Q: The target is 2-amino-4-hydroxy-6-hydroxymethyldihydropteridine pyrophosphokinase from Bacteroidales, possibly one domain of it: MALAIVGLGSNKGHRRSIIERAVALISRIPDIYEFRCSELMETEPWGFESDNKFLNACVAFETDMPPEVLFGKLQEIERSISEASHRDSTGRYVDREIDIDFIAYGTQRVSLPGLILPHPRAMLRDFVMIPFEEIAPGLCAEIKSMTTDNSL

The starting design is a 63-residue minibinder: QNSGGYEVVLVPIPGQDKYRVIVFRPRGTSVKVEVYDIKEEETKNLPEDVQPEVRRLFKEFLQ

The two are predicted to dock like this:
């Protein structure tokens, strides 16, 4: 089994209910164990990206599911929530209400098309690392150590 | 305590005689989240304020 870490964020619409729905849907993925969810917390947007504050959380769970299969399920969940809010009555795209990011799969390094673990940008973002540390402090420390290593 | 309402999601765990209880508790600008994996008979092990709602959900879900 590996401990999977998934980041959740929303800055539009009913952010709390959107995040709560994502948590519930992820918790229903088959054969996941020791499911955990951080506090949902409001964070300030960085720079000039958005006037809206984000609501962010992390979930963690143990699984034997291969990381590429788990990634596919996370993308399906993100799409299902986003598709409910992606189109107006004319079928045009609107901005997404949810971001679901695969952050880590134990300490495994994964490099596949569209999937790089540990997530290359996660270490730069407090809105990921604070909730990650809350629910999985041991793994969080290991991942931080791996990303600051000057090894050849 | 004196927080607003809370929300509970009850999720059956596939292939197990257990349920995942997810409790969302608004706290100002944040939401505290509690997760319990329990059998139905273990509802008494949940926080006291959550127990009545979970018992109601079990009645609806299992009846």
């Amino acid at each position: 089994m590996a401990l999977a870490i998934v980041g959740l964020g929303s800055n539009k619409g009913h952010r709390r209910s959107i995040i709560e729905r994502a948590v519930a849907l992820i918790s229903r993925i088959p054969d996941i164990y020791e499911f955990r969810c951080s506090e949902l917390m409001e964070t300030e947007p960085w720079g000039f990206e958005s006037d809206n504050k984000f609501l962010n959380a992390c979930v963690a769970f143990e699984t034997d599911m291969p990381p590429e299969v788990l990634f596919g399920k996370l993308q399906e969940i993100e799409r299902s929530i986003s598709e409910a809010s992606h189109r107006d009555s004319t079928g045009r795209y609107v901005d997404r209400e949810i971001d679901i990011d695969f952050i880590a799969y134990g300490t495994q390094r994964v490099s596949l098309p569209g999937l790089i673990l540990p997530h290359p940008r996660a270490m730069l973002r407090d809105f990921v690392m604070i909730p990650f540390e809350e629910i999985a402090p041991g793994l969080c420390a290991e991942i931080k150590s791996m990303t600051t290593d000057n090894s050849l | 305590q004196n927080s607003g309402g809370y929300e509970v999601v009850l999720v059956p765990i596939p292939g197990q005689d257990k349920y995942r209880v997810i409790v969302f508790r608004p706290r100002g600008t944040s939401v505290k989240v509690e997760v319990y994996d329990i059998k139905e008979e273990e509802t008494k092990n949940l926080p006291e304020d959550v127990q009545p709602e979970v018992r109601r959900l079990f009645k609806e879900f299992l009846q």

Where do they meet?

A: The binder lays a sheet against a target helix carrying R16, E20, V23, S27 and R28, and against the stretch from I32 to L40. All structures here are computed, and every binding outcome is a prediction drawn from a modeled interface, not a measurement. Each trial makes swaps in the reference, the best binder so far.

Q: What does T29R+V31I do to the starting design?

A: Predicted affinity is about the same, so the reference stays. In a binder loop, R29 only grazes target M41, E42 and E44, as threonine grazed E42. On the third strand, I31 keeps valine's packing against target R16 and L40 and its backbone hydrogen bond with L40.

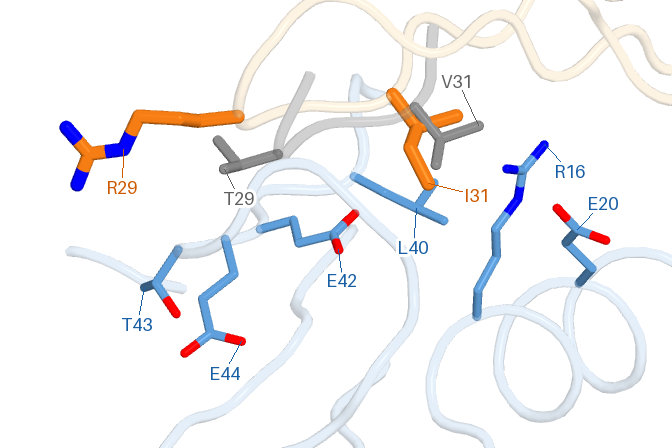
V31I and T29R near target R16, L40 and E42, with old side chains gray, new ones orange and target residues blue. Each close-up shows one of several predicted models, with close polar atoms joined by dashes; the discussion ignores those that don't recur across predictions.

Q: And V11E+R20F+V31Y?

A: Predicted affinity is far lower, and the binder finds no reliable placement. Phenylalanine cannot make R20's hydrogen bonds to the backbone of target S27 and I32, position 11 gains a charge beside target R28, and position 31 gains bulk. Any of these could contribute.

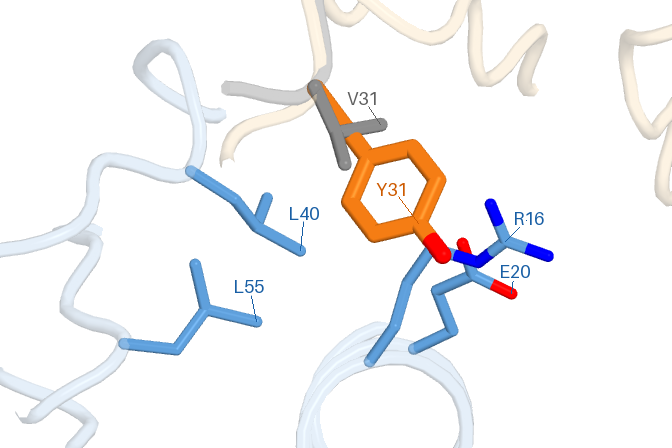
V31Y overlaid on the reference pose, near target R16, L40 and L55.

Q: What about Q16R+V31Y?

A: The pair is predicted to diminish binding sharply. Binder loop position 16 just brushes target Y33 either way. Y31 keeps valine's contacts and reaches target L55, and packing grows elsewhere too. The ring may be too bulky, but the contacts do not explain the drop.

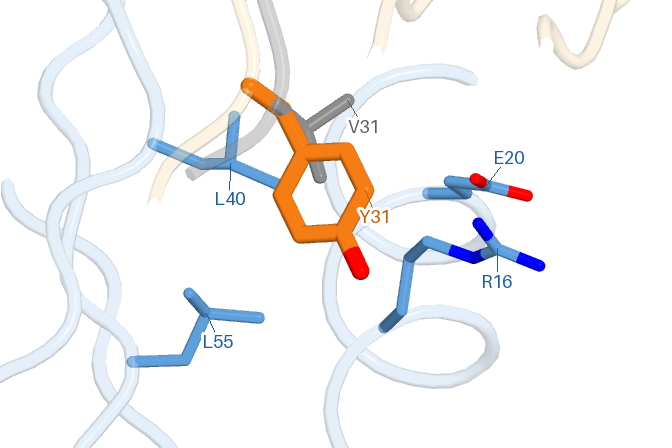
V31Y among target R16, E20, L40 and L55.

Q: How does E7K+V11I fare?

A: It is predicted to boost binding and becomes the reference. On the first strand, E7 sat near the like-charged target E20, whereas K7 forms a salt bridge with it. The larger I11 adds target A24 to its packing on R28, and binder S30 now meets target E39 and M41. Both swaps may help.

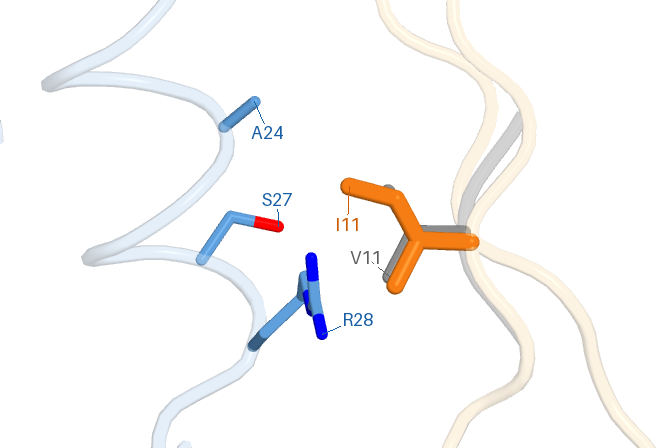
V11I beside target A24, S27 and R28.

Q: What follows from K7R+I11N+P26D?

A: Predicted affinity is higher, and all three swaps carry forward. R7 keeps the salt bridge to target E20, while N11 still rests on target R28 but leaves A24. On the second strand, D26 turns proline's packing against target R16 into a salt bridge, a plausible but unisolated source of the gain.

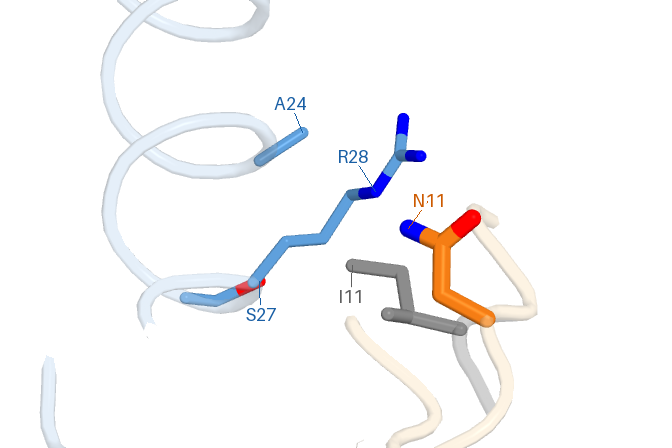
I11N beside target A24, S27 and R28.

Q: What does R20I do alone?

A: It is predicted to diminish binding. On the second strand, isoleucine still lies against target F35 but cannot donate hydrogen bonds to the backbone of S27 and I32. That suggests arginine's polar tip matters.

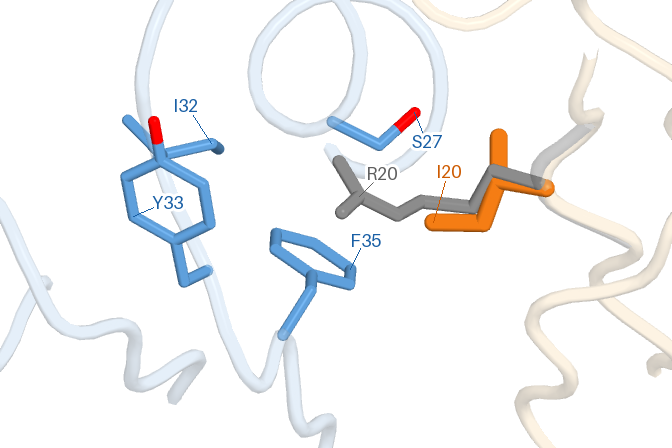
R20I near target S27, I32 and F35.

Q: And R20K+I22V+F24L?

A: Predicted affinity falls steeply, with no dependable docking. Lysine has fewer hydrogen-bond donors than arginine, and the other swaps shrink second-strand side chains that covered target V23 and, for F24, E20. Their effects cannot be separated.

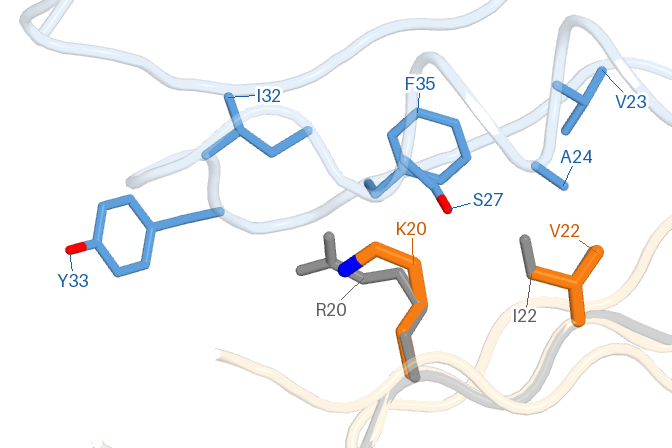
R20K and I22V overlaid on the reference pose, near target V23, S27, I32 and F35.

Q: What happens with R27H?

A: Predicted affinity is essentially unchanged, and the swap is not kept. Binder R27 only skimmed target E39. Histidine makes no lasting contact, while binder K32 now touches E39, so position 27 seems peripheral.

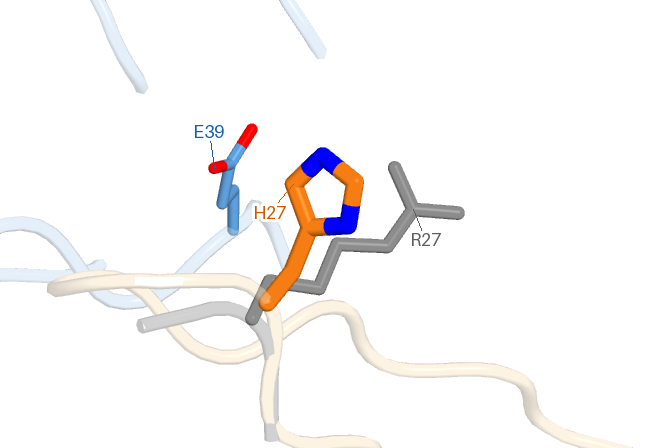
R27H near target E39.

Q: How about N11I+F24K?

A: This is predicted to diminish binding greatly, leaving the placement uncertain. Isoleucine at 11 worked against target R28 earlier, so suspicion falls on K24, which replaces the ring covering target E20 and V23 with a flexible, charged chain.

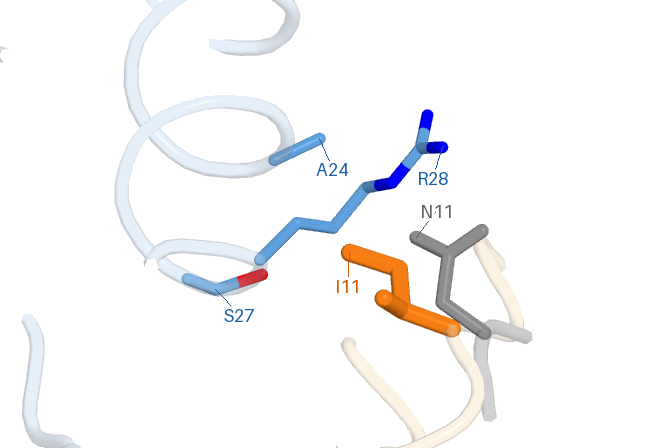
N11I overlaid on the reference pose, near target A24, S27 and R28.

Q: And F24K+V31F?

A: Predicted affinity is much lower, again without a trustworthy pose. The ring over target V23 is gone, and a bulky one replaces the compact valine against target R16 and L40. Either swap could be responsible.

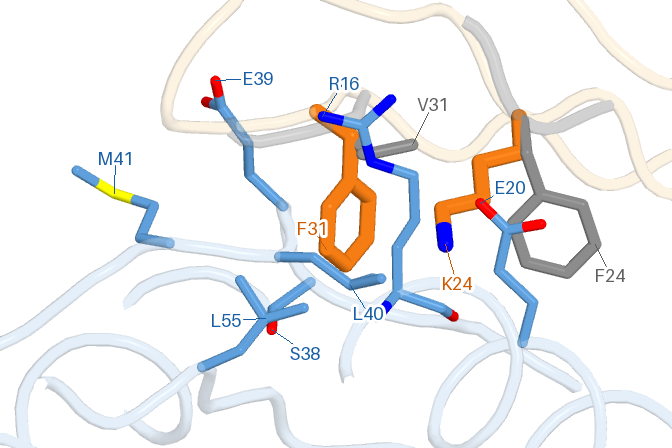
V31F and F24K overlaid on the reference pose, near target R16, E20 and L40.

Q: What does N11T+R20M give?

A: Far lower predicted affinity, and no convincing docked arrangement. Methionine is long but cannot supply arginine's hydrogen bonds to target S27 and I32. The drop exceeds that of R20I, so threonine beside target R28 may also matter.

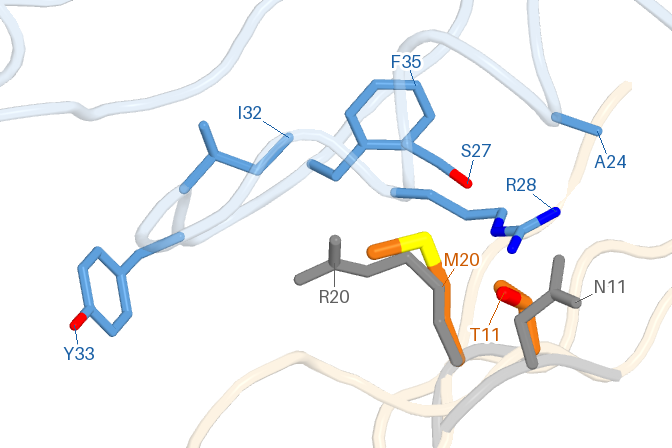
R20M and N11T overlaid on the reference pose, near target S27, R28, I32 and F35.

Q: What about F61L?

A: It is predicted to boost binding and joins the reference. Position 61 lies in the binder's helix, where neither residue steadily touches the target, and binder I22 loses its packing on target V23. The contacts do not account for the gain, though altered packing within the binder might.

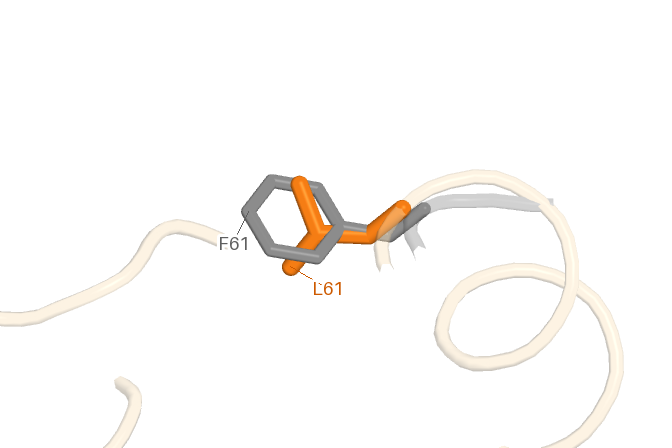
F61L, with no target residue close enough to be drawn.

Q: How does F24N fare?

A: Predicted affinity drops sharply, and no reliable pose emerges. This lone swap implicates F24 directly. A small polar amide probably cannot cover target V23 and the nonpolar stem of E20 as the ring does.

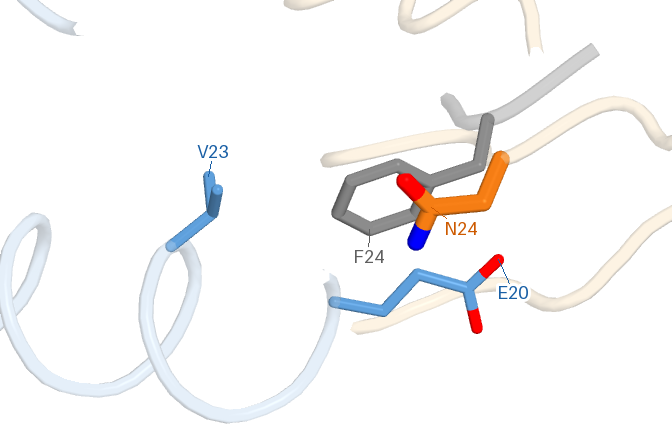
F24N beside target E20 and V23.

Q: And R7K+F24D+G28D?

A: The set is predicted to diminish binding severely, with the docking unresolved. Lysine at 7 paired with target E20 before, and loop residue G28 only grazed target R16. D24 is the likeliest cause, since it removes the ring and puts negative charge beside E20.

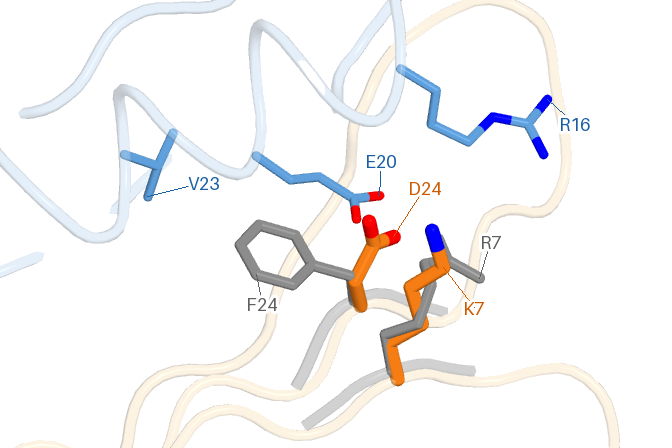
F24D and R7K overlaid on the reference pose, near target R16, E20 and V23.

Q: What comes of F24Y+D26N+S30E?

A: Predicted affinity is far lower. Y24 keeps target E20 but loses V23, and N26 trades the salt bridge with target R16 for a hydrogen bond. On the third strand, E30 brings like charge to target E39, where serine made a hydrogen bond. Binder R20 also lets go of target I32. Each change could contribute.

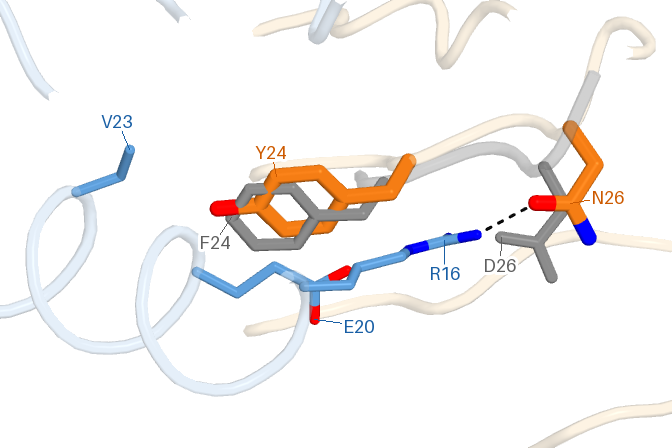
F24Y and D26N near target R16, E20 and V23.

Q: What does N11E do by itself?

A: It is predicted to diminish binding greatly. E11 keeps the packing on target R28 and adds a salt bridge, while binder R7 moves away from the like-charged target R16. Both look favorable, but binder R20 loses its hydrogen bond to target I32, so a small rearrangement may outweigh them.

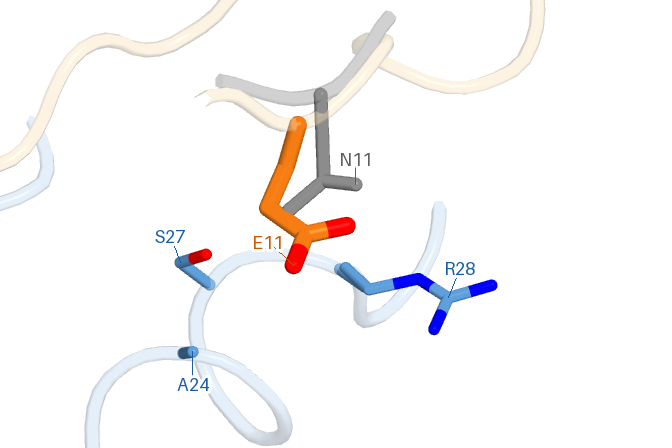
N11E beside target A24, S27 and R28.

Q: And N11E+R27H?

A: Predicted affinity is again much lower. E11 pairs with target R28, and binder R20 again releases target I32. Binder K32 meets target E39 as H27 leaves it. Since R27H was neutral earlier, N11E probably drives the loss.

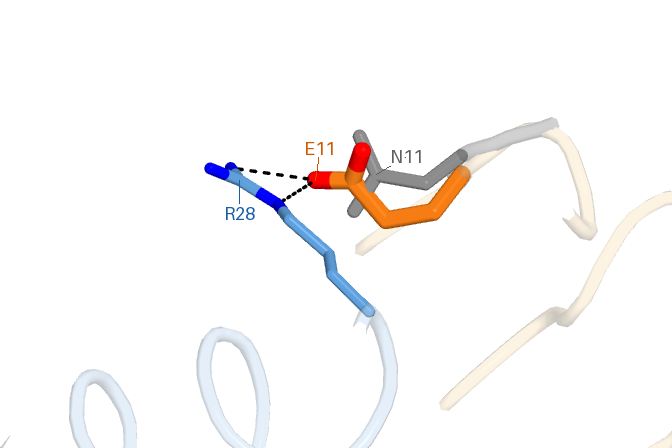
N11E beside target R28.

Q: How about R7A+F24L+S30N?

A: Predicted affinity falls a long way, and the binder has no settled position. Alanine cannot form a salt bridge with target E20, leucine offers less surface to E20 and V23, and asparagine may fit target E39 less well than serine. None is isolated here.

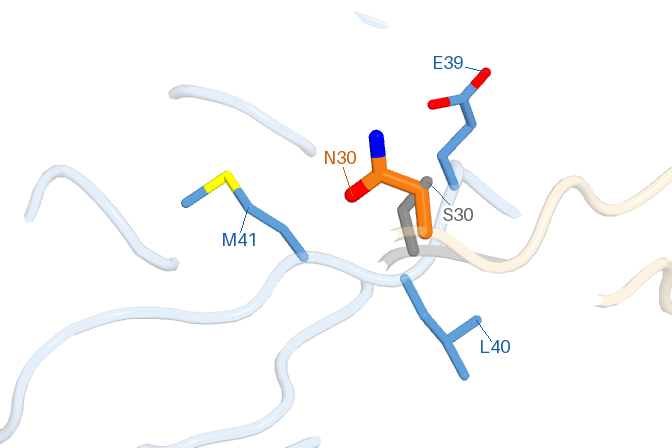
S30N near target E39, L40 and M41.

Q: What happens with S30W?

A: The swap is predicted to diminish binding strongly. Tryptophan still leans on target E39, but serine's hydrogen bond disappears and the binder shifts. The large ring probably does not fit the original arrangement.

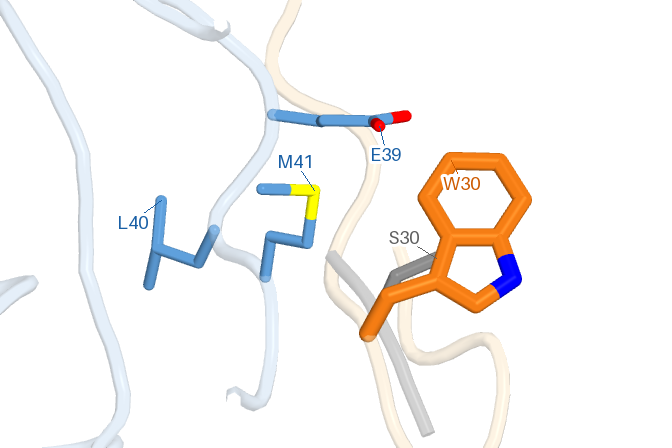
S30W near target E39, L40 and M41.

Q: Which design comes out best?

A: The reference carrying E7R+V11N+P26D+F61L, with a confidently modeled interface and far higher predicted affinity than the start: QNSGGYRVVLNPIPGQDKYRVIVFRDRGTSVKVEVYDIKEEETKNLPEDVQPEVRRLFKELLQ

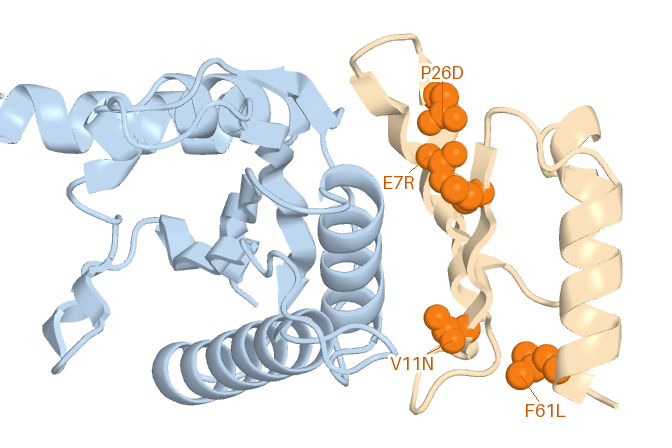
The final complex, with the target pale blue, the binder pale orange and side chains that differ from the start as orange spheres.

Q: What does this target want from a binder?

A: The predictions favor phenylalanine at binder position 24, covering target E20 and V23, and arginine at 20, reaching the backbone of target S27 and I32 while resting on F35. They also favor complementary charges along the target helix, with a positive residue at binder 7 for E20 and aspartate at 26 for R16, though neither was tested alone.

On the binder's third strand, they favor a small serine at 30 for target E39, and valine or isoleucine at 31, where the backbone pairs with target L40. Binder V33 and V35 pack against target C37 and F35 but were never varied. Position 11 takes a neutral asparagine, valine or isoleucine against target R28, and leucine is preferred at 61, away from the interface.

The predictions argue against replacing binder F24 or R20, against tryptophan at 30 and, less directly, against aromatic rings at 31. They also disfavor glutamate at 11, even though it adds a salt bridge.